Scientist: A lone tryptophan sits among the helices, strands and loops of this site on a Bacteroides peptidase. The binder is an 84-residue minibinder.

The target sequence is: MSRDIIIVEDGKEKVVFHFAIFCELLKECIAKYGNIHMEQAELLVKRASFFIFRDINSFTGVVYFSHERSFHWAMIILYGNNYWHTHPEYATIPKDYDAWETMFLARYHLSDCYEFETKE

The starting binder is: MSEELEEIREELKKKYKKRLREMVEELFDSGLPPIAIIFQVARKLFRNALPFAHHDLEDRRDIITILLIILIIVYEEELKKRKR

Colleague: All structures and outcomes here come from computation, not from experiment. Each variant is compared with the best design so far, which we call the template.

Scientist: The starting binder has no reliable placement on the target. Suppose it takes Ile35 to Asp and Ala36 to Arg in helix 2, His54 to Tyr in a loop, and Arg61 to Phe in helix 3. What happens to binding?

Colleague: It is predicted to weaken. The variant finds no reliable placement either, so there are no contacts to explain why.

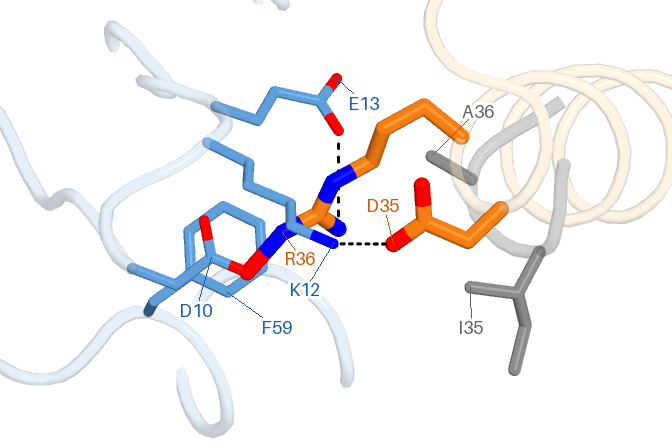
Binder Ile35 to Asp and Ala36 to Arg near target Asp10, Lys12, Glu13 and Phe59, with the old binder overlaid on the new pose, old side chains gray, new ones orange and target residues blue. Here and below, any dashes link polar atoms that lie close in one sampled model; the text counts only contacts that most of the models share.

Scientist: Does Ala36 to Pro alone weaken or strengthen the starting binder's grip?

Colleague: It weakens the predicted grip, and the placement stays uncertain. Proline may disturb helix 2, but no contacts confirm that.

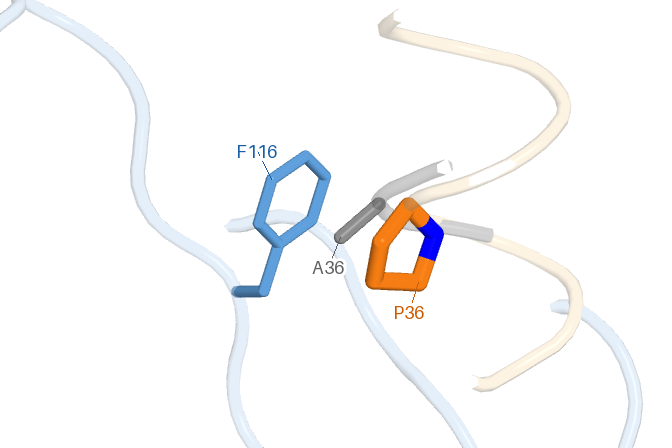
Binder Ala36 to Pro beside target Phe116.

Scientist: Do Ile35 to Leu and Ala42 to Val, both in helix 2, undermine the starting binder?

Colleague: No, predicted binding improves greatly, and a definite pose appears. Leu35 rests against target Asp10, Glu13, Phe59 and Phe116, with a backbone hydrogen bond to Glu13, while Val42 meets target Val63. A better hydrophobic fit probably anchors the helix, though neither substitution can take sole credit. This becomes the template.

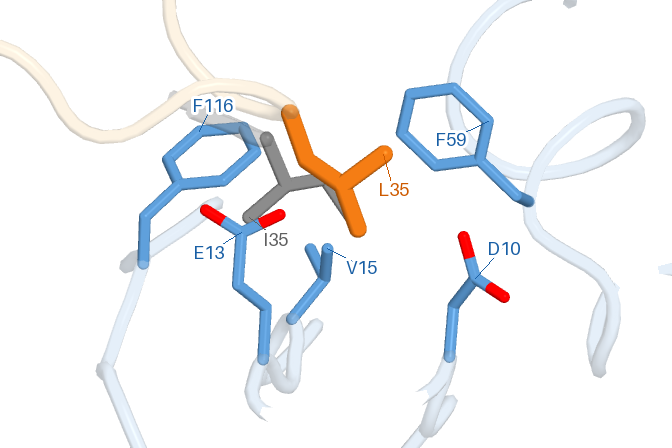
Binder Ile35 to Leu among target Asp10, Glu13, Val15, Phe59 and Phe116.

Scientist: Binder Pro34, at the start of helix 2, lies against target Glu13. True or false: Pro34 to Lys makes a weaker binder.

Colleague: False, it is predicted to bind more strongly, and Lys34 is kept. Its backbone hydrogen bonds to target Glu13, plausibly because lysine has the amide hydrogen that proline lacks. Binder Arg61 also gains contact with target Arg54.

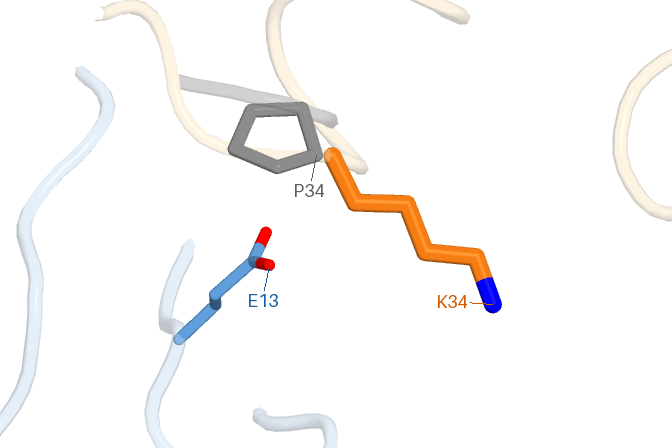
Binder Pro34 to Lys beside target Glu13.

Scientist: Suppose we combine Pro33 to Gly, Ala36 to Glu, Leu57 to Ile and Arg61 to Tyr. Loop residue Pro33 touches target Glu13, and Ala36 touches target Phe116. In helix 3, Leu57 meets target Trp73, Ile76 and Asn81, while Arg61 lies against target Arg54 and Tyr64 and hydrogen bonds to the backbone of Ile52 and Arg54. What happens?

Colleague: Binding is expected to improve, and all four enter the template. Tyr61 fits against target Arg54, Thr60 and Tyr64, perhaps relieving repulsion between the two arginines. Ile57 keeps target Trp73 and Ile76 and makes backbone hydrogen bonds to Tyr64 and Asn81. Glu36 adds a backbone bond to target Glu13 despite their like charges, while Gly33 only grazes the target. The individual contributions cannot be separated.

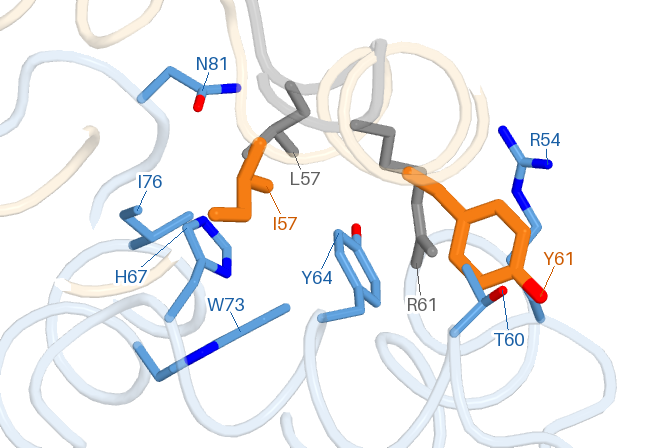
Binder Arg61 to Tyr and Leu57 to Ile with target Arg54, Thr60, Tyr64, Trp73, Ile76 and Asn81.

Scientist: In helix 2, binder Phe39 covers target Phe59, Val62, Val63, Ser66, Tyr114 and Phe116, and binder Arg47 bonds to the target backbone at Ser66 and His67. In helix 3, Glu58 bonds to target Arg54 and Asn81. Do Phe39 to Leu, Arg47 to Asn, Glu58 to Leu and Tyr61 to Glu tighten or loosen the grip?

Colleague: They loosen the predicted grip severely, leaving no dependable pose. Losing two aromatic rings along with polar contacts may be too much, but no single cause stands out.

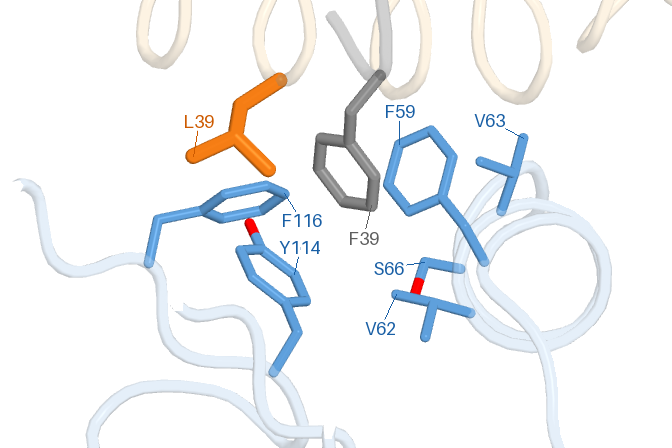
Binder Phe39 to Leu, overlaid on the template's pose, with target Phe59, Val62, Val63, Ser66, Tyr114 and Phe116.

Scientist: Binder Lys34 now forms a salt bridge with target Glu9, and Leu35 touches target Glu9, Glu13, Val15 and Phe59. Do Lys34 to His and Leu35 to Phe undermine that arrangement?

Colleague: Yes, predicted binding falls sharply. His34 hydrogen bonds to target Asp10 and Glu13, and Phe35 touches more of the target than leucine does. However, the salt bridge goes, and binder Arg43 loses target Tyr114. The bulkier ring may unseat the helix, so more contact need not mean a better fit.

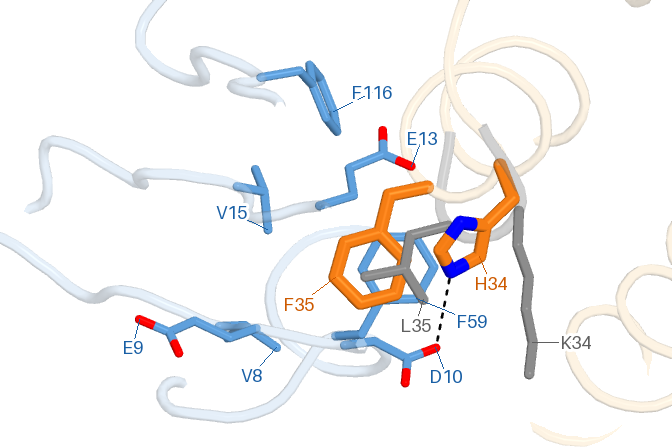
Binder Leu35 to Phe and Lys34 to His near target Glu9, Asp10, Glu13, Val15, Phe59 and Phe116.

Scientist: Binder Val42 touches target Val63, and Leu68 in helix 3 covers target Phe59, Thr60 and Val63. True or false: Val42 to Ile with Leu68 to Gln weakens binding.

Colleague: True, and the predicted loss is large. Ile42 reaches target His67 as well as Val63, but Gln68 makes no lasting contact and the binder shifts. Polar glutamine probably suits that hydrophobic patch poorly, though the larger isoleucine may contribute.

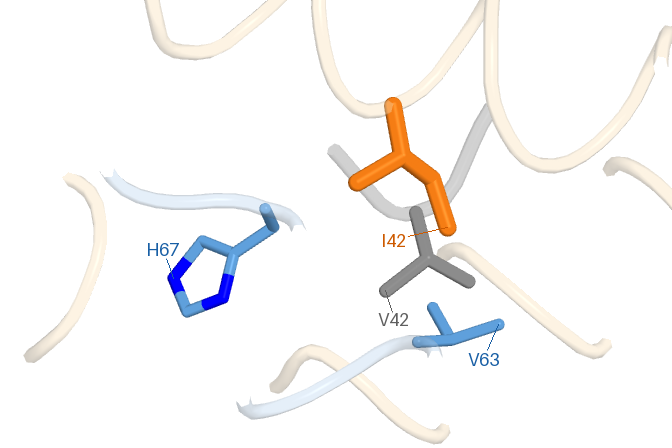
Binder Val42 to Ile beside target Val63 and His67.

Scientist: Suppose helix 3 takes Glu58 to Lys and Ile64 to Val. Glu58 has its hydrogen bonds to target Arg54 and Asn81, and Ile64 sits against target Val63, Tyr64 and His67. What follows?

Colleague: Binding is expected to weaken. Lys58 finds no stable partner, Val64 falls short of target His67, and binder Ile57 loses target Trp73. Either substitution could be loosening this end of the helix.

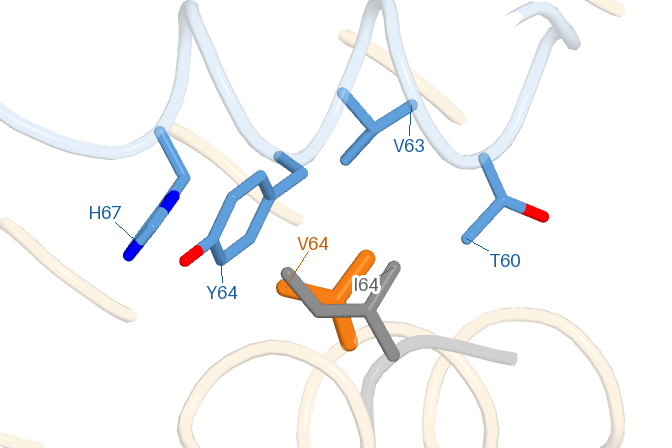
Binder Ile64 to Val with target Thr60, Val63, Tyr64 and His67.

Scientist: Binder Glu36 sits near the like charge of target Glu13, and binder Phe39 spans the target's helix and strand residues. Do Glu36 to Gln and Phe39 to His strengthen or weaken the grip?

Colleague: They weaken the modelled grip. Gln36 keeps the backbone bond without the repulsion. His39 hydrogen bonds to target Ser66 but otherwise touches only Phe116, so lost hydrophobic packing probably outweighs any relief of charge.

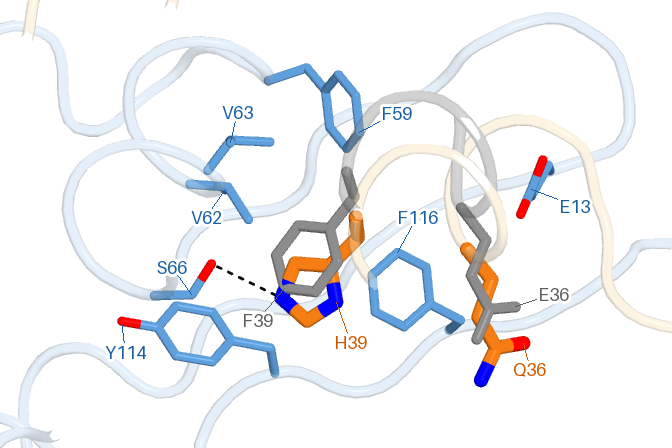
Binder Phe39 to His and Glu36 to Gln with target Glu13, Phe59, Ser66, Tyr114 and Phe116.

Scientist: Does Tyr61 to Leu alone undermine what the template does at target Arg54, Thr60 and Tyr64?

Colleague: Yes, predicted binding is far weaker, and the placement becomes uncertain. Both arginine and tyrosine are compatible with a pose here, which suggests that the position needs reach and a flat or polar end, features that leucine lacks.

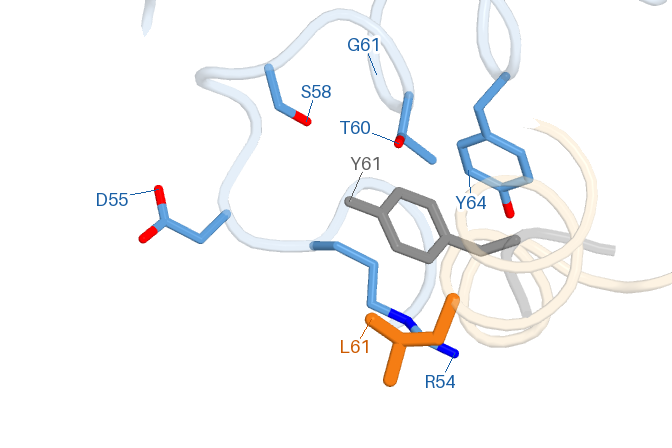
Binder Tyr61 to Leu, overlaid on the template's pose, near target Arg54, Asp55, Ser58, Thr60 and Tyr64.

Scientist: Binder Arg43 in helix 2 hydrogen bonds to target Tyr114 and the backbone of Ser66. True or false: Arg43 to His, with Ile64 to Ala opposite target Val63, Tyr64 and His67, makes a weaker binder.

Colleague: True, much weaker in the prediction. His43 bonds to target Ser66 and still touches Tyr114, but no longer bonds to it. Ala64 retains only target Tyr64. Both replacements may be too short for their roles.

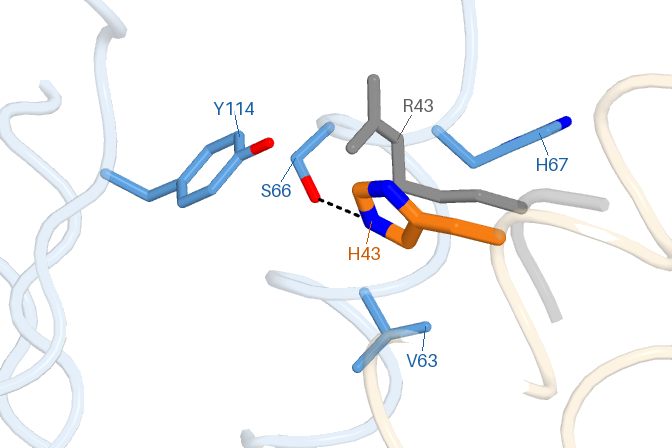
Binder Arg43 to His with target Val63, Ser66, His67 and Tyr114.

Scientist: Suppose the only substitution is Phe39 to Met, in the broad patch between target Phe59 and Phe116. What happens to binding?

Colleague: It is predicted to weaken. Met39 keeps all the ring's partners except target Phe59, and binder Leu35 trades target Glu9 and Val15 for Phe116. A flexible chain seems to fill this patch less well than a rigid aromatic ring.

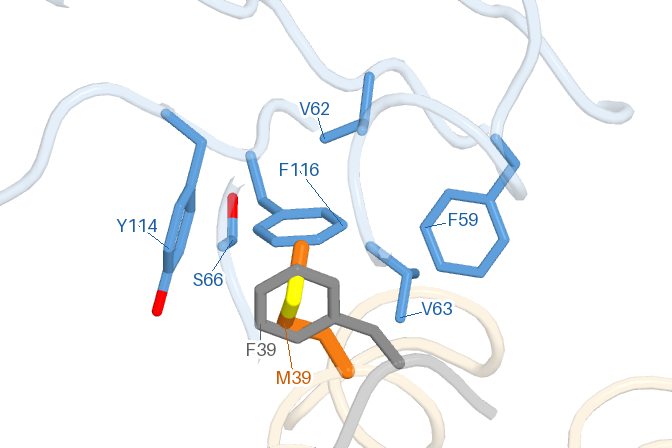
Binder Phe39 to Met among target Phe59, Val62, Val63, Ser66, Tyr114 and Phe116.

Scientist: Can you tell me which way Leu68 to Glu moves the grip, given the leucine's seat on target Phe59, Thr60 and Val63?

Colleague: The computed grip weakens greatly. Glu68 holds no consistent contact, and the binder moves, as it does in the glutamine variant. This time the substitution is isolated, and the likely cause is the cost of placing a charge against a largely nonpolar surface.

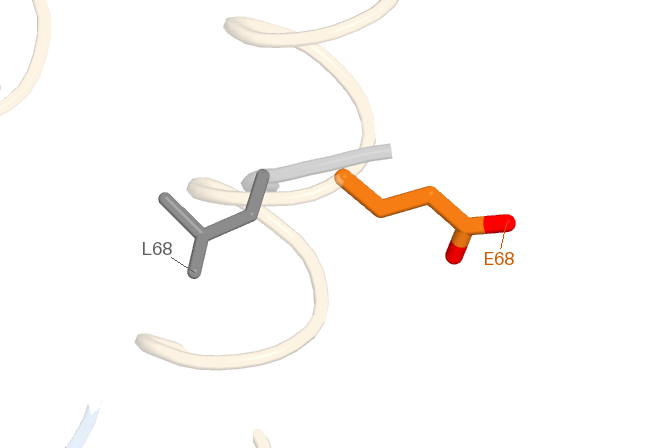
Binder Leu68 to Glu, with the old binder overlaid on the new pose and no target residue near enough to draw.

Scientist: Do Lys34 to Pro, Val42 to Thr, Ile57 to Leu and Leu79 to Ile undermine the template? Lys34 bonds to target Glu9 and Glu13, Val42 meets target Val63, and Ile57 bonds to target Tyr64 and Asn81. Leu79, in helix 3, has no regular target partner.

Colleague: Yes, predicted binding declines. Pro34 loses both bonds, and Leu57 still touches target Asn81 without bonding to it. Thr42 keeps target Val63, and Ile79 remains unengaged. The earlier gain from replacing Pro34 suggests that its return explains part of the loss.

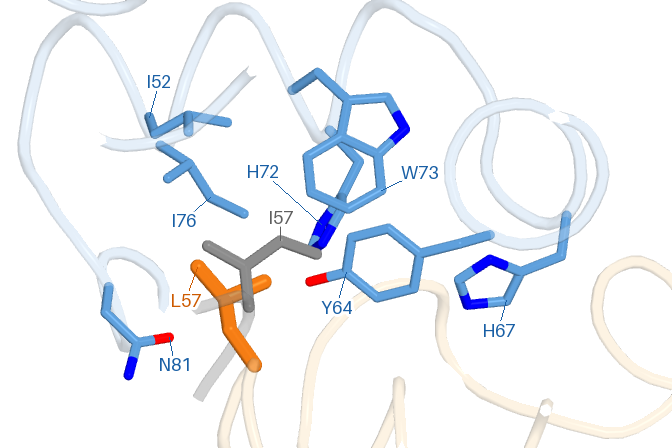
Binder Ile57 to Leu near target Tyr64, His72, Trp73, Ile76 and Asn81.

Scientist: Binder Leu35 reaches target Val15 and Phe59, among others, while Arg43 holds target Ser66 and Tyr114. True or false: Leu35 to Thr with Arg43 to Val weakens binding.

Colleague: True, according to the prediction. Thr35 adds hydrogen bonds to target Asp10 and Glu13 but gives up Glu9 and Val15, and Val43 merely touches target Ser66. The new polar bonds apparently cannot repay the lost packing and arginine bonds.

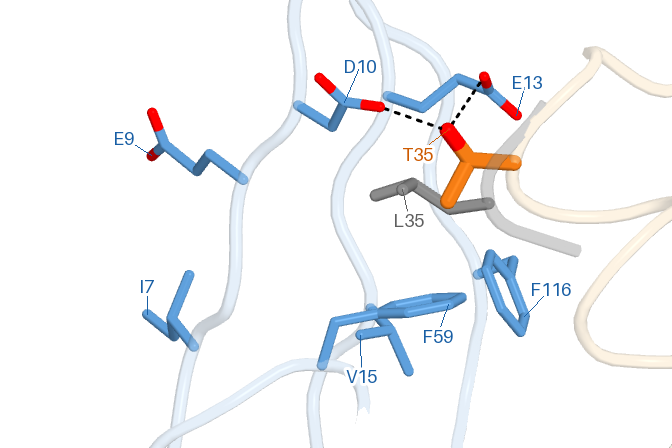
Binder Leu35 to Thr with target Glu9, Asp10, Glu13, Val15 and Phe59.

Scientist: Suppose we introduce Phe39 to Val, where the ring covers the target patch around Val62, Val63 and Tyr114. What then?

Colleague: Binding is expected to weaken. Val39 reaches only target Phe59 and Phe116. As with methionine, being hydrophobic appears insufficient without the ring's breadth.

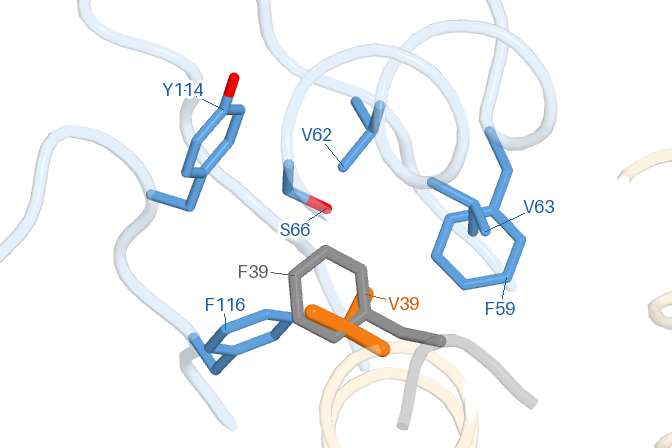
Binder Phe39 to Val among target Phe59, Val62, Val63, Ser66, Tyr114 and Phe116.

Scientist: Binder Arg60 in helix 3 leans on and hydrogen bonds to target His67, and forms a salt bridge with target Glu68. Does Arg60 to Trp weaken or strengthen the grip?

Colleague: It weakens the predicted grip drastically, and no trustworthy pose remains. Tryptophan cannot supply the salt bridge and may be too bulky, though there are no new contacts to check that against.

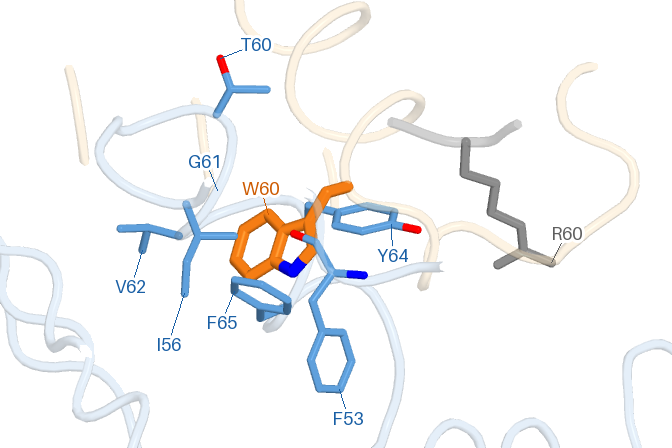
Binder Arg60 to Trp, overlaid on the template's pose, with target Phe53, Ile56, Thr60, Tyr64 and Phe65.

Scientist: Which design comes out best overall?

Colleague: The template carrying Pro33 to Gly, Pro34 to Lys, Ile35 to Leu, Ala36 to Glu, Ala42 to Val, Leu57 to Ile and Arg61 to Tyr. It is predicted to bind far better than the start, with a confidently modelled interface.

Its sequence is: MSEELEEIREELKKKYKKRLREMVEELFDSGLGKLEIIFQVVRKLFRNALPFAHHDIEDRYDIITILLIILIIVYEEELKKRKR

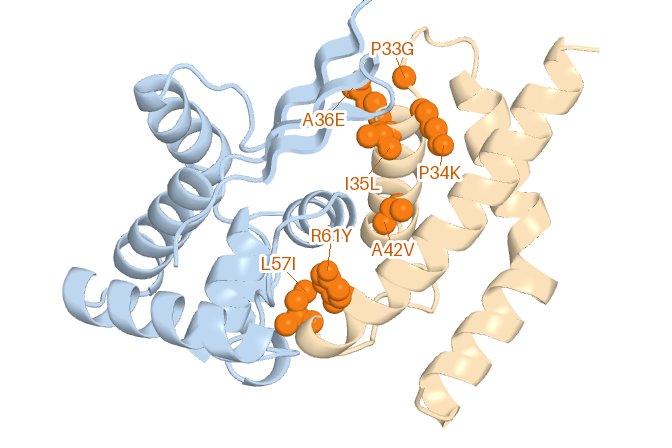
The whole final complex, with the target pale blue, the binder pale orange and side chains that differ from the start as orange spheres.

Scientist: So what does this target want from a binder?

Colleague: The predictions favor a closely fitted hydrophobic center over target Phe59, Val63 and Phe116. On binder helix 2, that means leucine at 35, phenylalanine at 39 and valine at 42. Helix 3 adds isoleucine at 64 and leucine at 68, with tyrosine at 61 against target Arg54 and Tyr64, and isoleucine at 57 against target Trp73.

Around that center, they favor polar anchors. The binder backbone from 34 to 36 bonds to target Glu13, and binder Lys34 pairs with target Glu9. Long arginines at 43, 47 and 60 reach target Ser66, His67, Glu68 and Tyr114, while binder Glu58 bonds to target Asn81.

Single substitutions argue against proline at 34, methionine or valine at 39, tryptophan at 60, leucine at 61 and glutamate at 68. Combined substitutions, less conclusively, argue against a bulkier or polar residue at 35 and shorter side chains at 43 and 64.